A helical minibinder against a lasso peptide biosynthesis B2 protein

A phenylalanine stands on one strand of the target, a lasso peptide biosynthesis B2 protein from a Rhodanobacteraceae bacterium, within a site where hydrophobic strand residues adjoin helices bearing two arginines. The binder has 68 residues. All structures and outcomes here are computed, so any change in binding is a prediction and not a measurement.

Target sequence: MSKFKAKWQAWRALPVSERRQLLRLLMLLPMMHASLALAGYARTRRWCERLSDRPTWQRASAQDIDAARRLTELAAIAGRHGITQASCLRQALVVSTLLRRRGLDAKLQIGVQDDGETFGAHAWVAVDGVATDVPGIEIHHHPLSR

Starting binder sequence: MKFKMSREELIEFLQELIFLIRKAIDGGNVDIEGIERVLEFIKEAYPGDKEIQKLVKIAEELLKQVQQ

Backbone model:
């Protein structure tokens, strides 16, 4: 099956609300990449915090966690299929900012896996301490912040 | 030893690590020993990469301020 045909079928299978979220992510990920390239990491990171900082956070319901996991999945899809491929860190920056703007205490986490033979690093988002990425990410990666 | 991330991803990772260390100077919590191990590994893995070595040196200098 050609890549165009498979992508079109996957697109049509999405609910309308998820298609809209995906389009938003397809725009935001290149904008994040451009901001990092033009304004630098430190300034971009501070802007993300300012756009999403809140005096208090809502406790995430089970439905909120499910929605956060789905947004994370859609960001990964957008990161693979956009005009530029987006790193896991850029995906996590966009997702955490969006979830925080919705009132959820979403934290960007970075961590490493060191099994003595390979070194891996990953960035992910946690809401109320629950990773929204692949289940068990924190089992295989050691977080560097708390 | 093999890396599972591209050079661009590693540079972004180091920049976020630096951001975290700066916040830890102001009262955040970080895994100091874990960060030291990661920085030493990256330093040895990319000895000729000037940009990566610069970021590692910045992170190491900031980490000393956390440990004051």
């Amino acid at each position: 099956m050609s890549k165009f045909k498979a992508k079109w079928q996957a697109w049509r299978a999405l609910p309308v609300s998820e298609r809209r979220q995906l389009l938003r992510l397809l725009m935001l990920l290149p904008m994040m990449h451009a901001s990092l390239a033009l304004a630098g990491y430190a300034r971009t990171r501070r802007w993300c915090e300012r756009l999403s900082d809140r005096p208090t956070w809502q406790r995430a319901s089970a439905q909120d966690i499910d929605a956060a996991r789905r947004l994370t999945e859609l960001a990964a899809i957008a990161g693979r299929h956009g005009i530029t491929q987006a790193s896991c860190l850029r995906q996590a920056l966009v997702v955490s900012t969006l979830l925080r703007r919705r009132g959820l205490d979403a934290k960007l986490q970075i961590g490493v896996q060191d099994d003595g033979e390979t070194f891996g690093a990953h960035a992910w988002v946690a809401v109320d301490g629950v990773a929204t990425d692949v289940p068990g990410i924190e089992i295989h990666h050691h977080p560097l912040s708390r | 030893m093999k890396f599972k991330m591209s050079r661009e991803e590693l540079i972004e990772f180091l920049q976020e690590l630096i951001f975290l260390i700066r916040k830890a100077i102001d009262g955040g919590n970080v895994d100091i020993e874990g960060i030291e191990r990661v920085l030493e590994f990256i330093k040895e893995a990319y000895p000729g990469d000037k940009e990566i070595q610069k970021l590692v040196k910045i992170a190491e200098e900031l980490l000393k301020q956390v440990q004051q």

That phenylalanine is the target's Phe119, and the binder's N-terminal loop pairs with its backbone. The binder's first helix runs past the target's Arg90, Tyr41, Arg45 and Ile110, while its second helix meets the target's Val112, Phe119 and Leu144. Each candidate is made from the best design so far and compared with it, and edits are always to binder residues.

The first candidate is Met1→Gln + Lys2→His + Arg37→Lys. In the N-terminal loop, Met1 rests on the target's Gly116 and Thr118 and Lys2 pairs with the Phe119 backbone; in the second helix, Arg37 forms a salt bridge with the target's Asp114. The candidate ranks better and is carried forward. His2 keeps the backbone bond, but Gln1 and Lys37 hold no steady contact, so the contacts do not explain the gain.

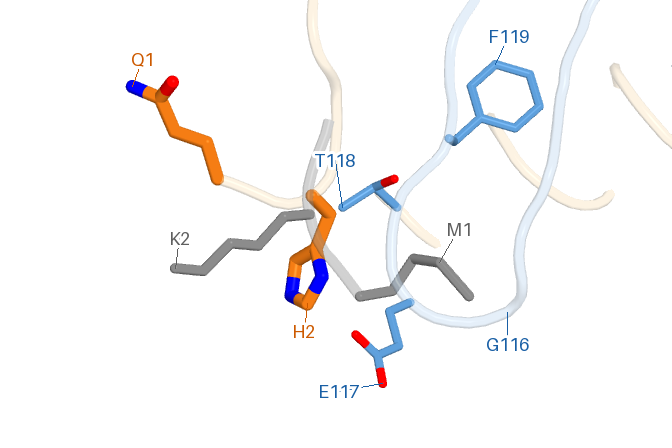
Lys2→His and Met1→Gln beside target residues Gly116 to Phe119, with old side chains in gray, new ones in orange and the target in blue. Throughout, dashed lines are the polar contacts of just the one model drawn; some don't hold up in repeat predictions, and the text doesn't count them.

In Phe3→Met + Lys23→Glu + Pro47→Ala, Phe3 starts against the target's Phe119, Lys23 of the first helix is paired with the target's Glu49, and Pro47 lies in a loop without steady contact. Computed binding goes down sharply. The binder takes a different pose, with Met3 grazing the target's Glu117 and Glu23 against its Tyr41. Losing an aromatic contact and placing an acid opposite an acid could both contribute.

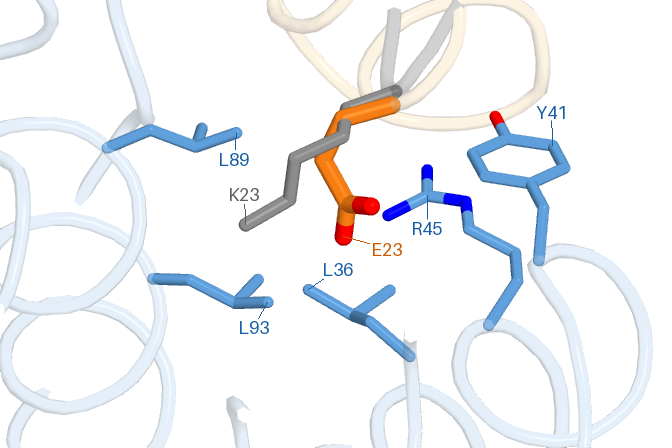
Lys23→Glu near the target's Tyr41 and Arg45, with the old binder laid onto the new pose.

His2→Gly + Glu33→Ser alters a residue bonded to the target's Phe119 backbone and a second-helix residue with no steady contact. The ranking is essentially unchanged, and the edits are not kept. Gly2 makes the same bond, which suggests that the main chain matters most here.

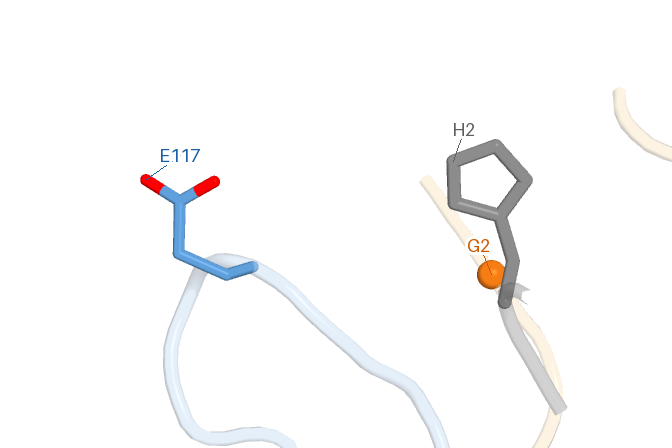
His2→Gly beside the target's Glu117.

Leu20→Gln + Ile21→Leu + Gly34→Leu spans both helices. Leu20 lies on the target's Ile110, Ile21 has no steady contact, and Gly34 only brushes the target's Leu144. Computed binding goes up, making this the best design so far. Gln20 still meets Ile110 and adds a hydrogen bond to the target's Leu108 backbone, while Leu34 reaches Val112, His142 and Leu144. Leu21 stays out of contact. Both the added bond and the filling of space left by glycine are plausible causes, though neither is tested alone.

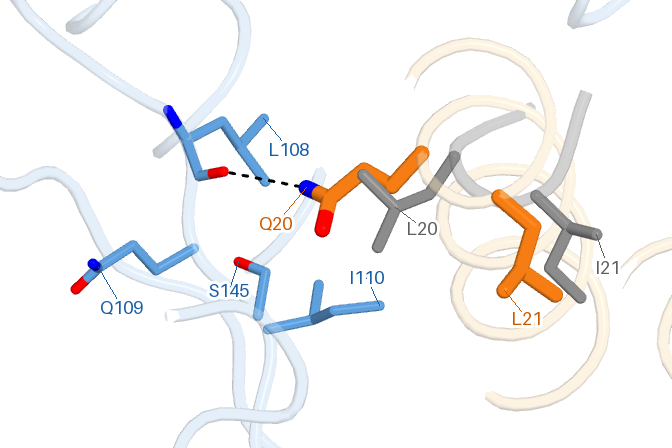
Leu20→Gln and Ile21→Leu near the target's Leu108, Ile110 and Ser145.

Phe13→Trp + Ile35→Tyr + Lys37→Phe introduces three large rings. Phe13, in the first helix, sits among the target's Ile110, Ala121 and Leu144; Ile35 also meets Leu144, and Lys37 skims Asp114. This candidate ranks far worse. The pose shifts, taking Trp13 to the target's Val112 and Phe119 and Phe37 to its Tyr41, and His2 loses its backbone pairing. The added bulk probably cannot fit the original arrangement.

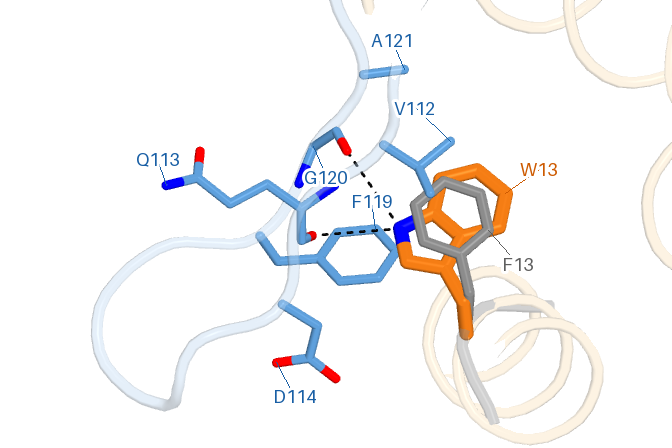
Phe13→Trp near the target's Val112 and Phe119, with the old binder laid onto the new pose.

Gln15→Tyr + Glu16→Gln changes two first-helix neighbors that touch the target's Tyr41. Glu16 hydrogen-bonds to it, forms a salt bridge with the target's Arg45, and lies against Leu89, Leu108 and Ile110. The result ranks worse. Tyr15 still touches Tyr41, and Gln16 keeps most of the packing, but its link to Arg45 is now a neutral hydrogen bond. With the shape so similar, the missing charge is the likely cost.

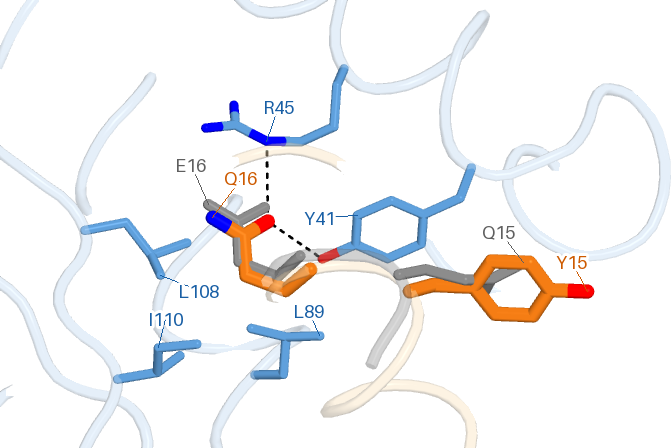
Glu16→Gln and Gln15→Tyr beside the target's Tyr41 and Arg45.

Glu16→Tyr + Gln20→Glu moves the acid one helical turn, replacing the partner of the target's Arg45 and the residue bonded to its Leu108 backbone. Computed binding goes down. Glu20 takes over the salt bridge, but Tyr16 makes no hydrogen bond to the target's Tyr41, the Leu108 bond disappears, and the binder's Lys23 comes close to the like-charged Arg45. A salt bridge from another position apparently cannot replace the original network.

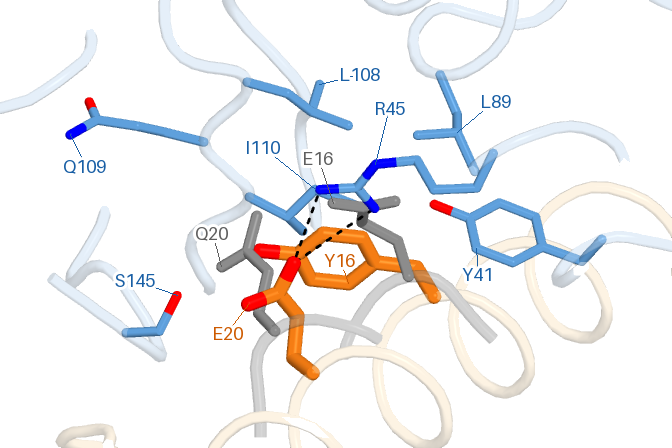
Glu16→Tyr and Gln20→Glu among the target's Tyr41, Arg45, Leu108 and Ile110.

In Lys4→Tyr + Leu17→Asn + Leu34→Phe, Lys4 initially touches the target's Thr118 and pairs with Phe119, Leu17 of the first helix covers Ile110, and Leu34 meets Val112, His142 and Leu144. The combination ranks worse. Phe34 reaches the same partners, Tyr4 keeps only the backbone bond, and Asn17 leaves Ile110 for Leu144. A polar amide probably suits this hydrophobic surface poorly.

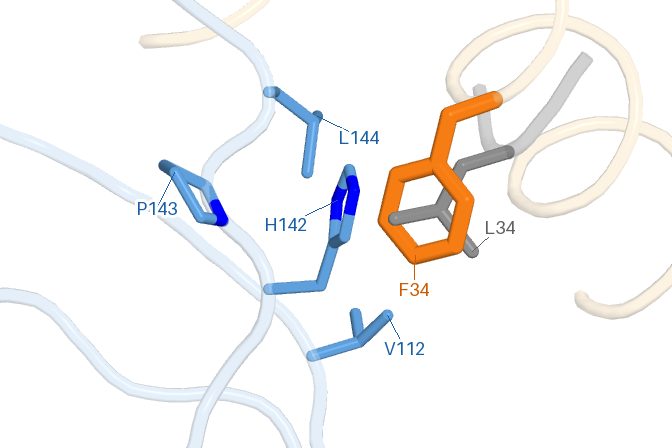
Leu34→Phe against the target's Val112, His142 and Leu144.

Asn29→Glu + Val30→Leu + Asp31→Tyr rewrites the loop between the binder's helices, where Asn29 and Asp31 pair with the backbone of the target's Arg146 and Leu144, and Val30 touches Ser145. Computed binding goes down. Those contacts survive, and Tyr31 spreads across the target's Pro143 to Arg146, so the interface offers no clear explanation. Asparagine and aspartate often stabilize turns, and the cost may lie within the loop.

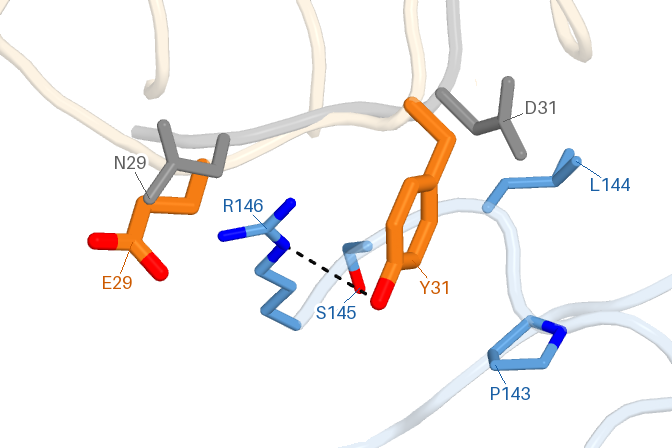
Asp31→Tyr and Asn29→Glu along the target's Pro143 to Arg146.

His2→Lys + Phe41→Val edits two residues that meet the target's Phe119, the first through its backbone and the second by packing from the second helix. This pair ranks better and becomes the best design so far. Lys2 pairs with the target's Glu117 as well as Phe119, Val41 retains its contact, and Gln1 now hydrogen-bonds to Asp114 and rests on Thr118 and Phe119. The smaller valine may let the N-terminal loop settle closer, although the two edits cannot be separated.

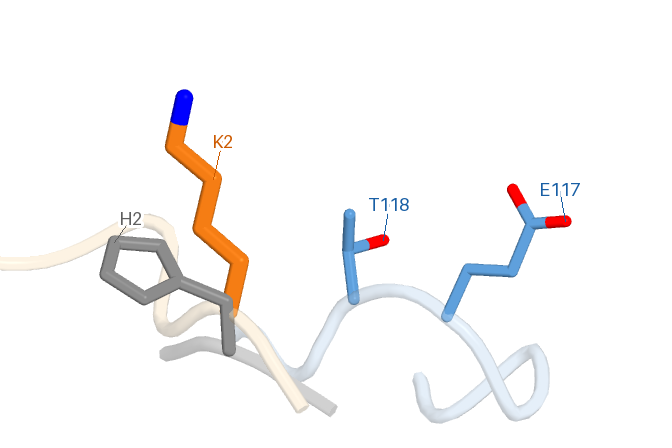
His2→Lys beside the target's Glu117 and Thr118.

Gln15→Asp + Glu16→Lys + Ile35→Thr replaces residues that touch the target's Tyr41, Arg45 and Leu144, respectively. Computed binding goes down steeply, and no reliable pose emerges. Contacts therefore cannot be assigned, but a lysine facing Arg45 would turn attraction into repulsion, and threonine would offer Leu144 less hydrophobic surface.

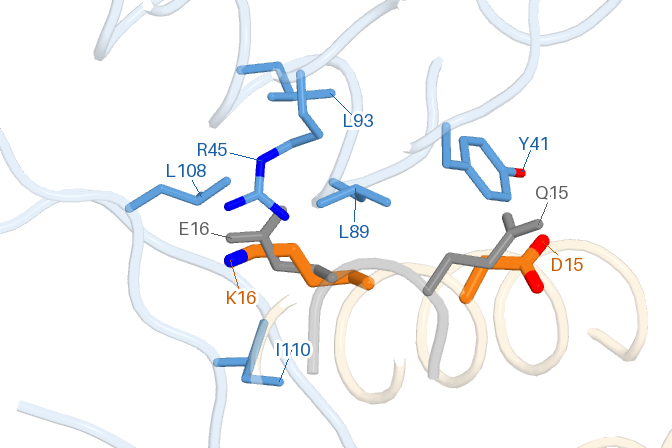
Glu16→Lys and Gln15→Asp with the target's Tyr41, Arg45 and Leu89.

With Lys4→Arg + Phe13→Tyr, the edits fall on a loop residue bound to the target's Thr118 and Phe119 and on the ring seated among Ile110, Val112, Ala121 and Leu144. The candidate ranks worse. Arg4 gains a salt bridge with the target's Asp115, and Tyr13 bonds to the Gly111 backbone but leaves Val112 and Leu144. Binder positions 2 and 4 both lose their pairing with Phe119. The new polar bonds seem to come at the expense of the original fit.

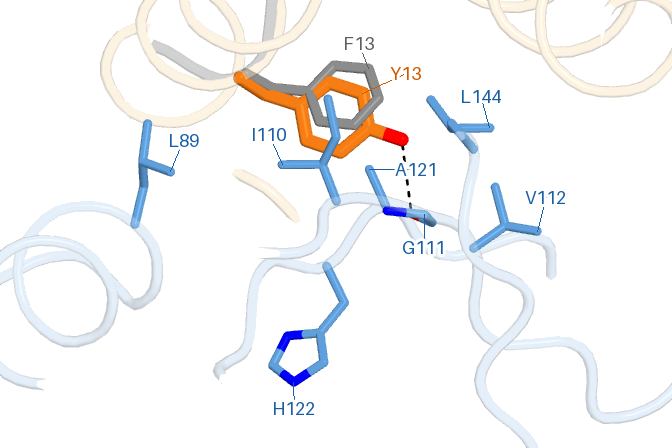
Phe13→Tyr among the target's Ile110, Gly111, Val112 and Ala121.

Glu12→Lys + Leu17→Arg + Ile35→Val begins from a first-helix acid that hydrogen-bonds to the target's Ser87 and pairs with its Arg90, and from hydrophobic residues on Ile110 and Leu144. It ranks far worse, and the binder cannot be placed with confidence. Lys12 would be expected to repel Arg90, while Arg17 would bring a charge onto a nonpolar surface.

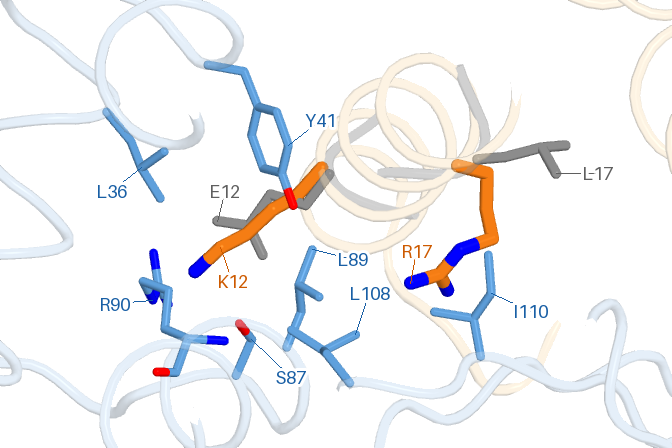
Leu17→Arg and Glu12→Lys near the target's Ile110 and Arg90, with the variant laid onto the earlier design's pose.

Lys4→Ala + Glu12→Ala + Glu16→Asp shortens three side chains, at residues engaging the target's Phe119, Arg90 and Arg45 in turn. Computed binding goes down by a large margin. Ala4 loses the backbone pairing, and Ala12 touches only the target's Leu89. Asp16 keeps its bonds to Tyr41 and Arg45 but no longer reaches Leu89 or Leu108. Several anchors weaken together, so the loss cannot be assigned to one.

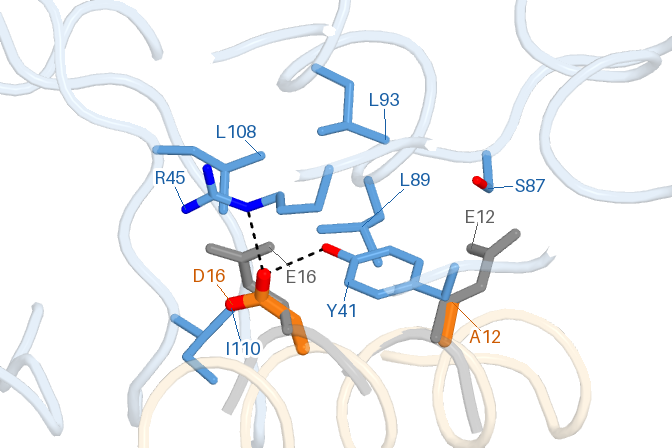
Glu16→Asp and Glu12→Ala near the target's Tyr41, Arg45, Ser87 and Leu89.

In Lys2→Ala + Met5→Phe + Glu16→Arg, the outgoing Lys2 pairs with the target's Glu117 and Phe119, Met5 lies on Phe119 and Ala121, and Glu16 holds Arg45. The candidate ranks far worse and yields no dependable pose. As with lysine at position 16, repulsion from the target's Arg45 is a likely cause, though the other edits may add to it.

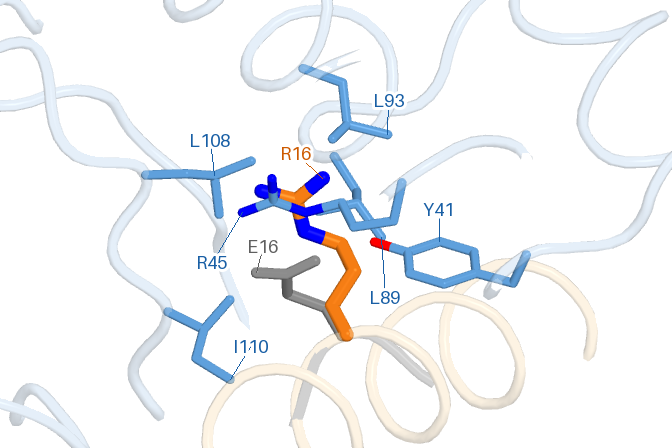
Glu16→Arg near the target's Tyr41 and Arg45, with the variant laid onto the earlier design's pose.

Met5→Val + Glu12→Ile + Val30→Ala concerns the methionine on the target's Phe119 and Ala121, the acid bound to Ser87 and Arg90, and a loop residue grazing Leu144 and Ser145. Computed binding goes down. Val5 retains only Ala121, and Ala30 changes little. Ile12 lies against the target's Tyr41 and Leu89, and the binder's Glu8 loses its bond to the target's His33. Hydrophobic contact at position 12 appears a poor substitute for the polar links.

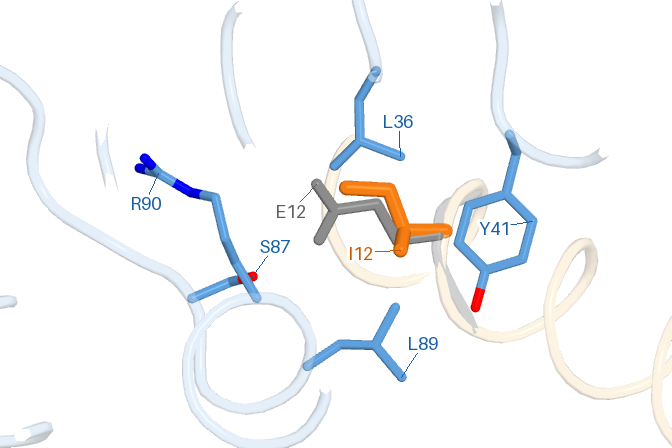
Glu12→Ile among the target's Tyr41, Ser87, Leu89 and Arg90.

Glu8→Asn + Glu9→Lys + Leu17→Pro lies wholly in the first helix, where Glu8 binds the target's His33 and Arg90, Glu9 touches Ser87, and Leu17 covers Ile110. The design ranks much worse. Asn8 has no steady contact, while Lys9 and Pro17 keep the old partners. Less negative charge near Arg90 could be responsible, as could the proline, which lacks the backbone hydrogen needed in mid-helix.

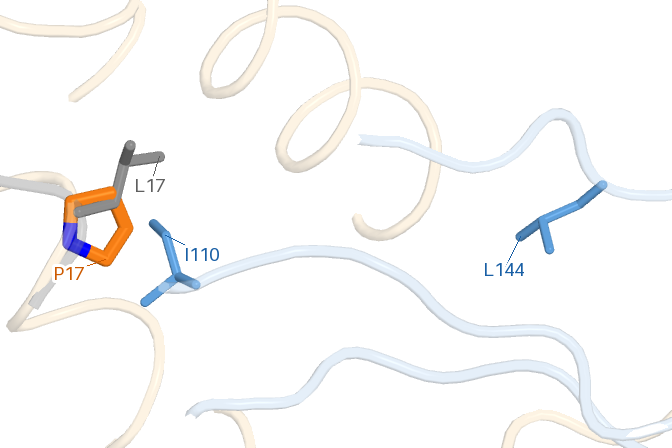
Leu17→Pro beside the target's Ile110 and Leu144.

Phe3→Tyr + Met5→Ile + Lys23→Glu replaces two loop residues resting on the target's Phe119 and the lysine paired with its Glu49. Computed binding goes down. Tyr3 moves to the target's His141, Ile5 makes only glancing contact, and Gln1 loses its hold. Glu23 sits near the like-charged Glu49, so repulsion and a loosened loop probably both count.

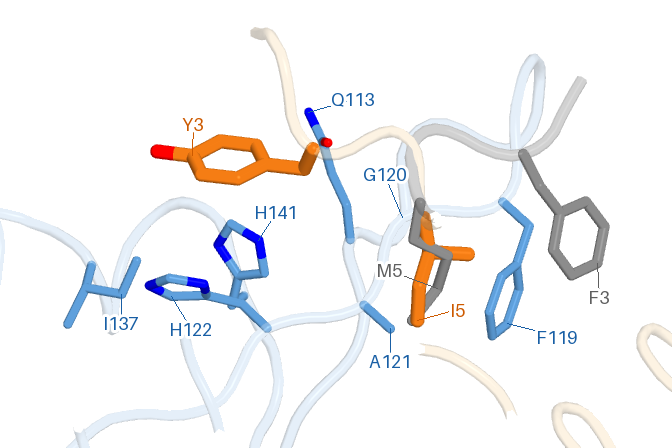
Phe3→Tyr and Met5→Ile near the target's Phe119, Ala121 and His141, with the old binder laid onto the new pose.

Leu17→Phe + Val38→Leu enlarges the first-helix residue on the target's Ile110 and the second-helix residue on its Val112 and Phe119. This candidate ranks worse. Both keep their partners, Phe17 adds Leu144, and the binder's Lys37 pairs with the target's Asp114. However, Phe13 loses Val112 and Glu12 loses Leu89, suggesting that extra volume displaces neighbors that already fit.

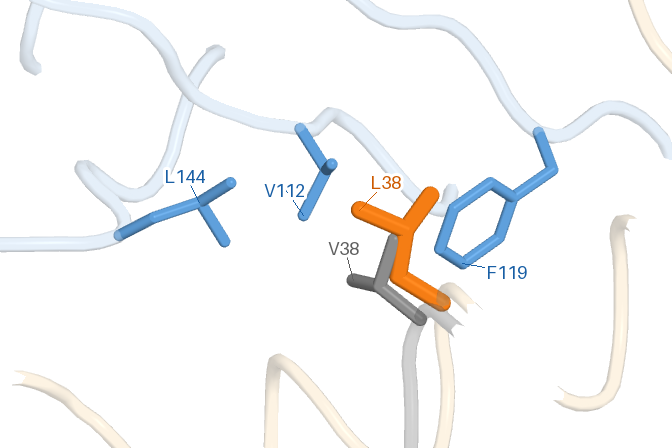
Val38→Leu against the target's Val112 and Phe119.

The best design overall is the one produced by His2→Lys + Phe41→Val. It ranks far better than the start and has a confidently predicted interface. Position 2 is back to lysine, so the net change is Met1→Gln + Leu20→Gln + Ile21→Leu + Gly34→Leu + Arg37→Lys + Phe41→Val.

Final binder sequence: QKFKMSREELIEFLQELIFQLRKAIDGGNVDIELIEKVLEVIKEAYPGDKEIQKLVKIAEELLKQVQQ

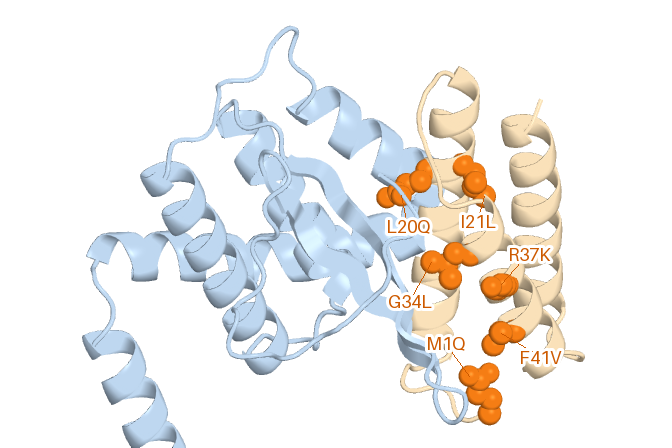
The final complex, with the target in pale blue, the binder in pale orange and side chains that differ from the start as orange spheres.

The predictions favor a first helix whose charges complement the target: glutamates at binder positions 8 and 12 for Arg90, a glutamate at 16 for Arg45 and Tyr41, and a lysine at 23 for Glu49. Between these polar anchors and the target's strands, they favor close hydrophobic packing from Phe13, Leu17, Leu34, Ile35 and Val38, with Gln20 bonding to the target's Leu108 backbone. Both binder loops pair with the target's main chain, and Phe3, Met5 and Val41 gather around its Phe119. Because the edits come in groups, these preferences are inferences. Designs fare worse with positive charge facing the arginines, an acid facing Glu49, a polar residue or proline at 17, or added bulk in the hydrophobic center, even when they gain new contacts.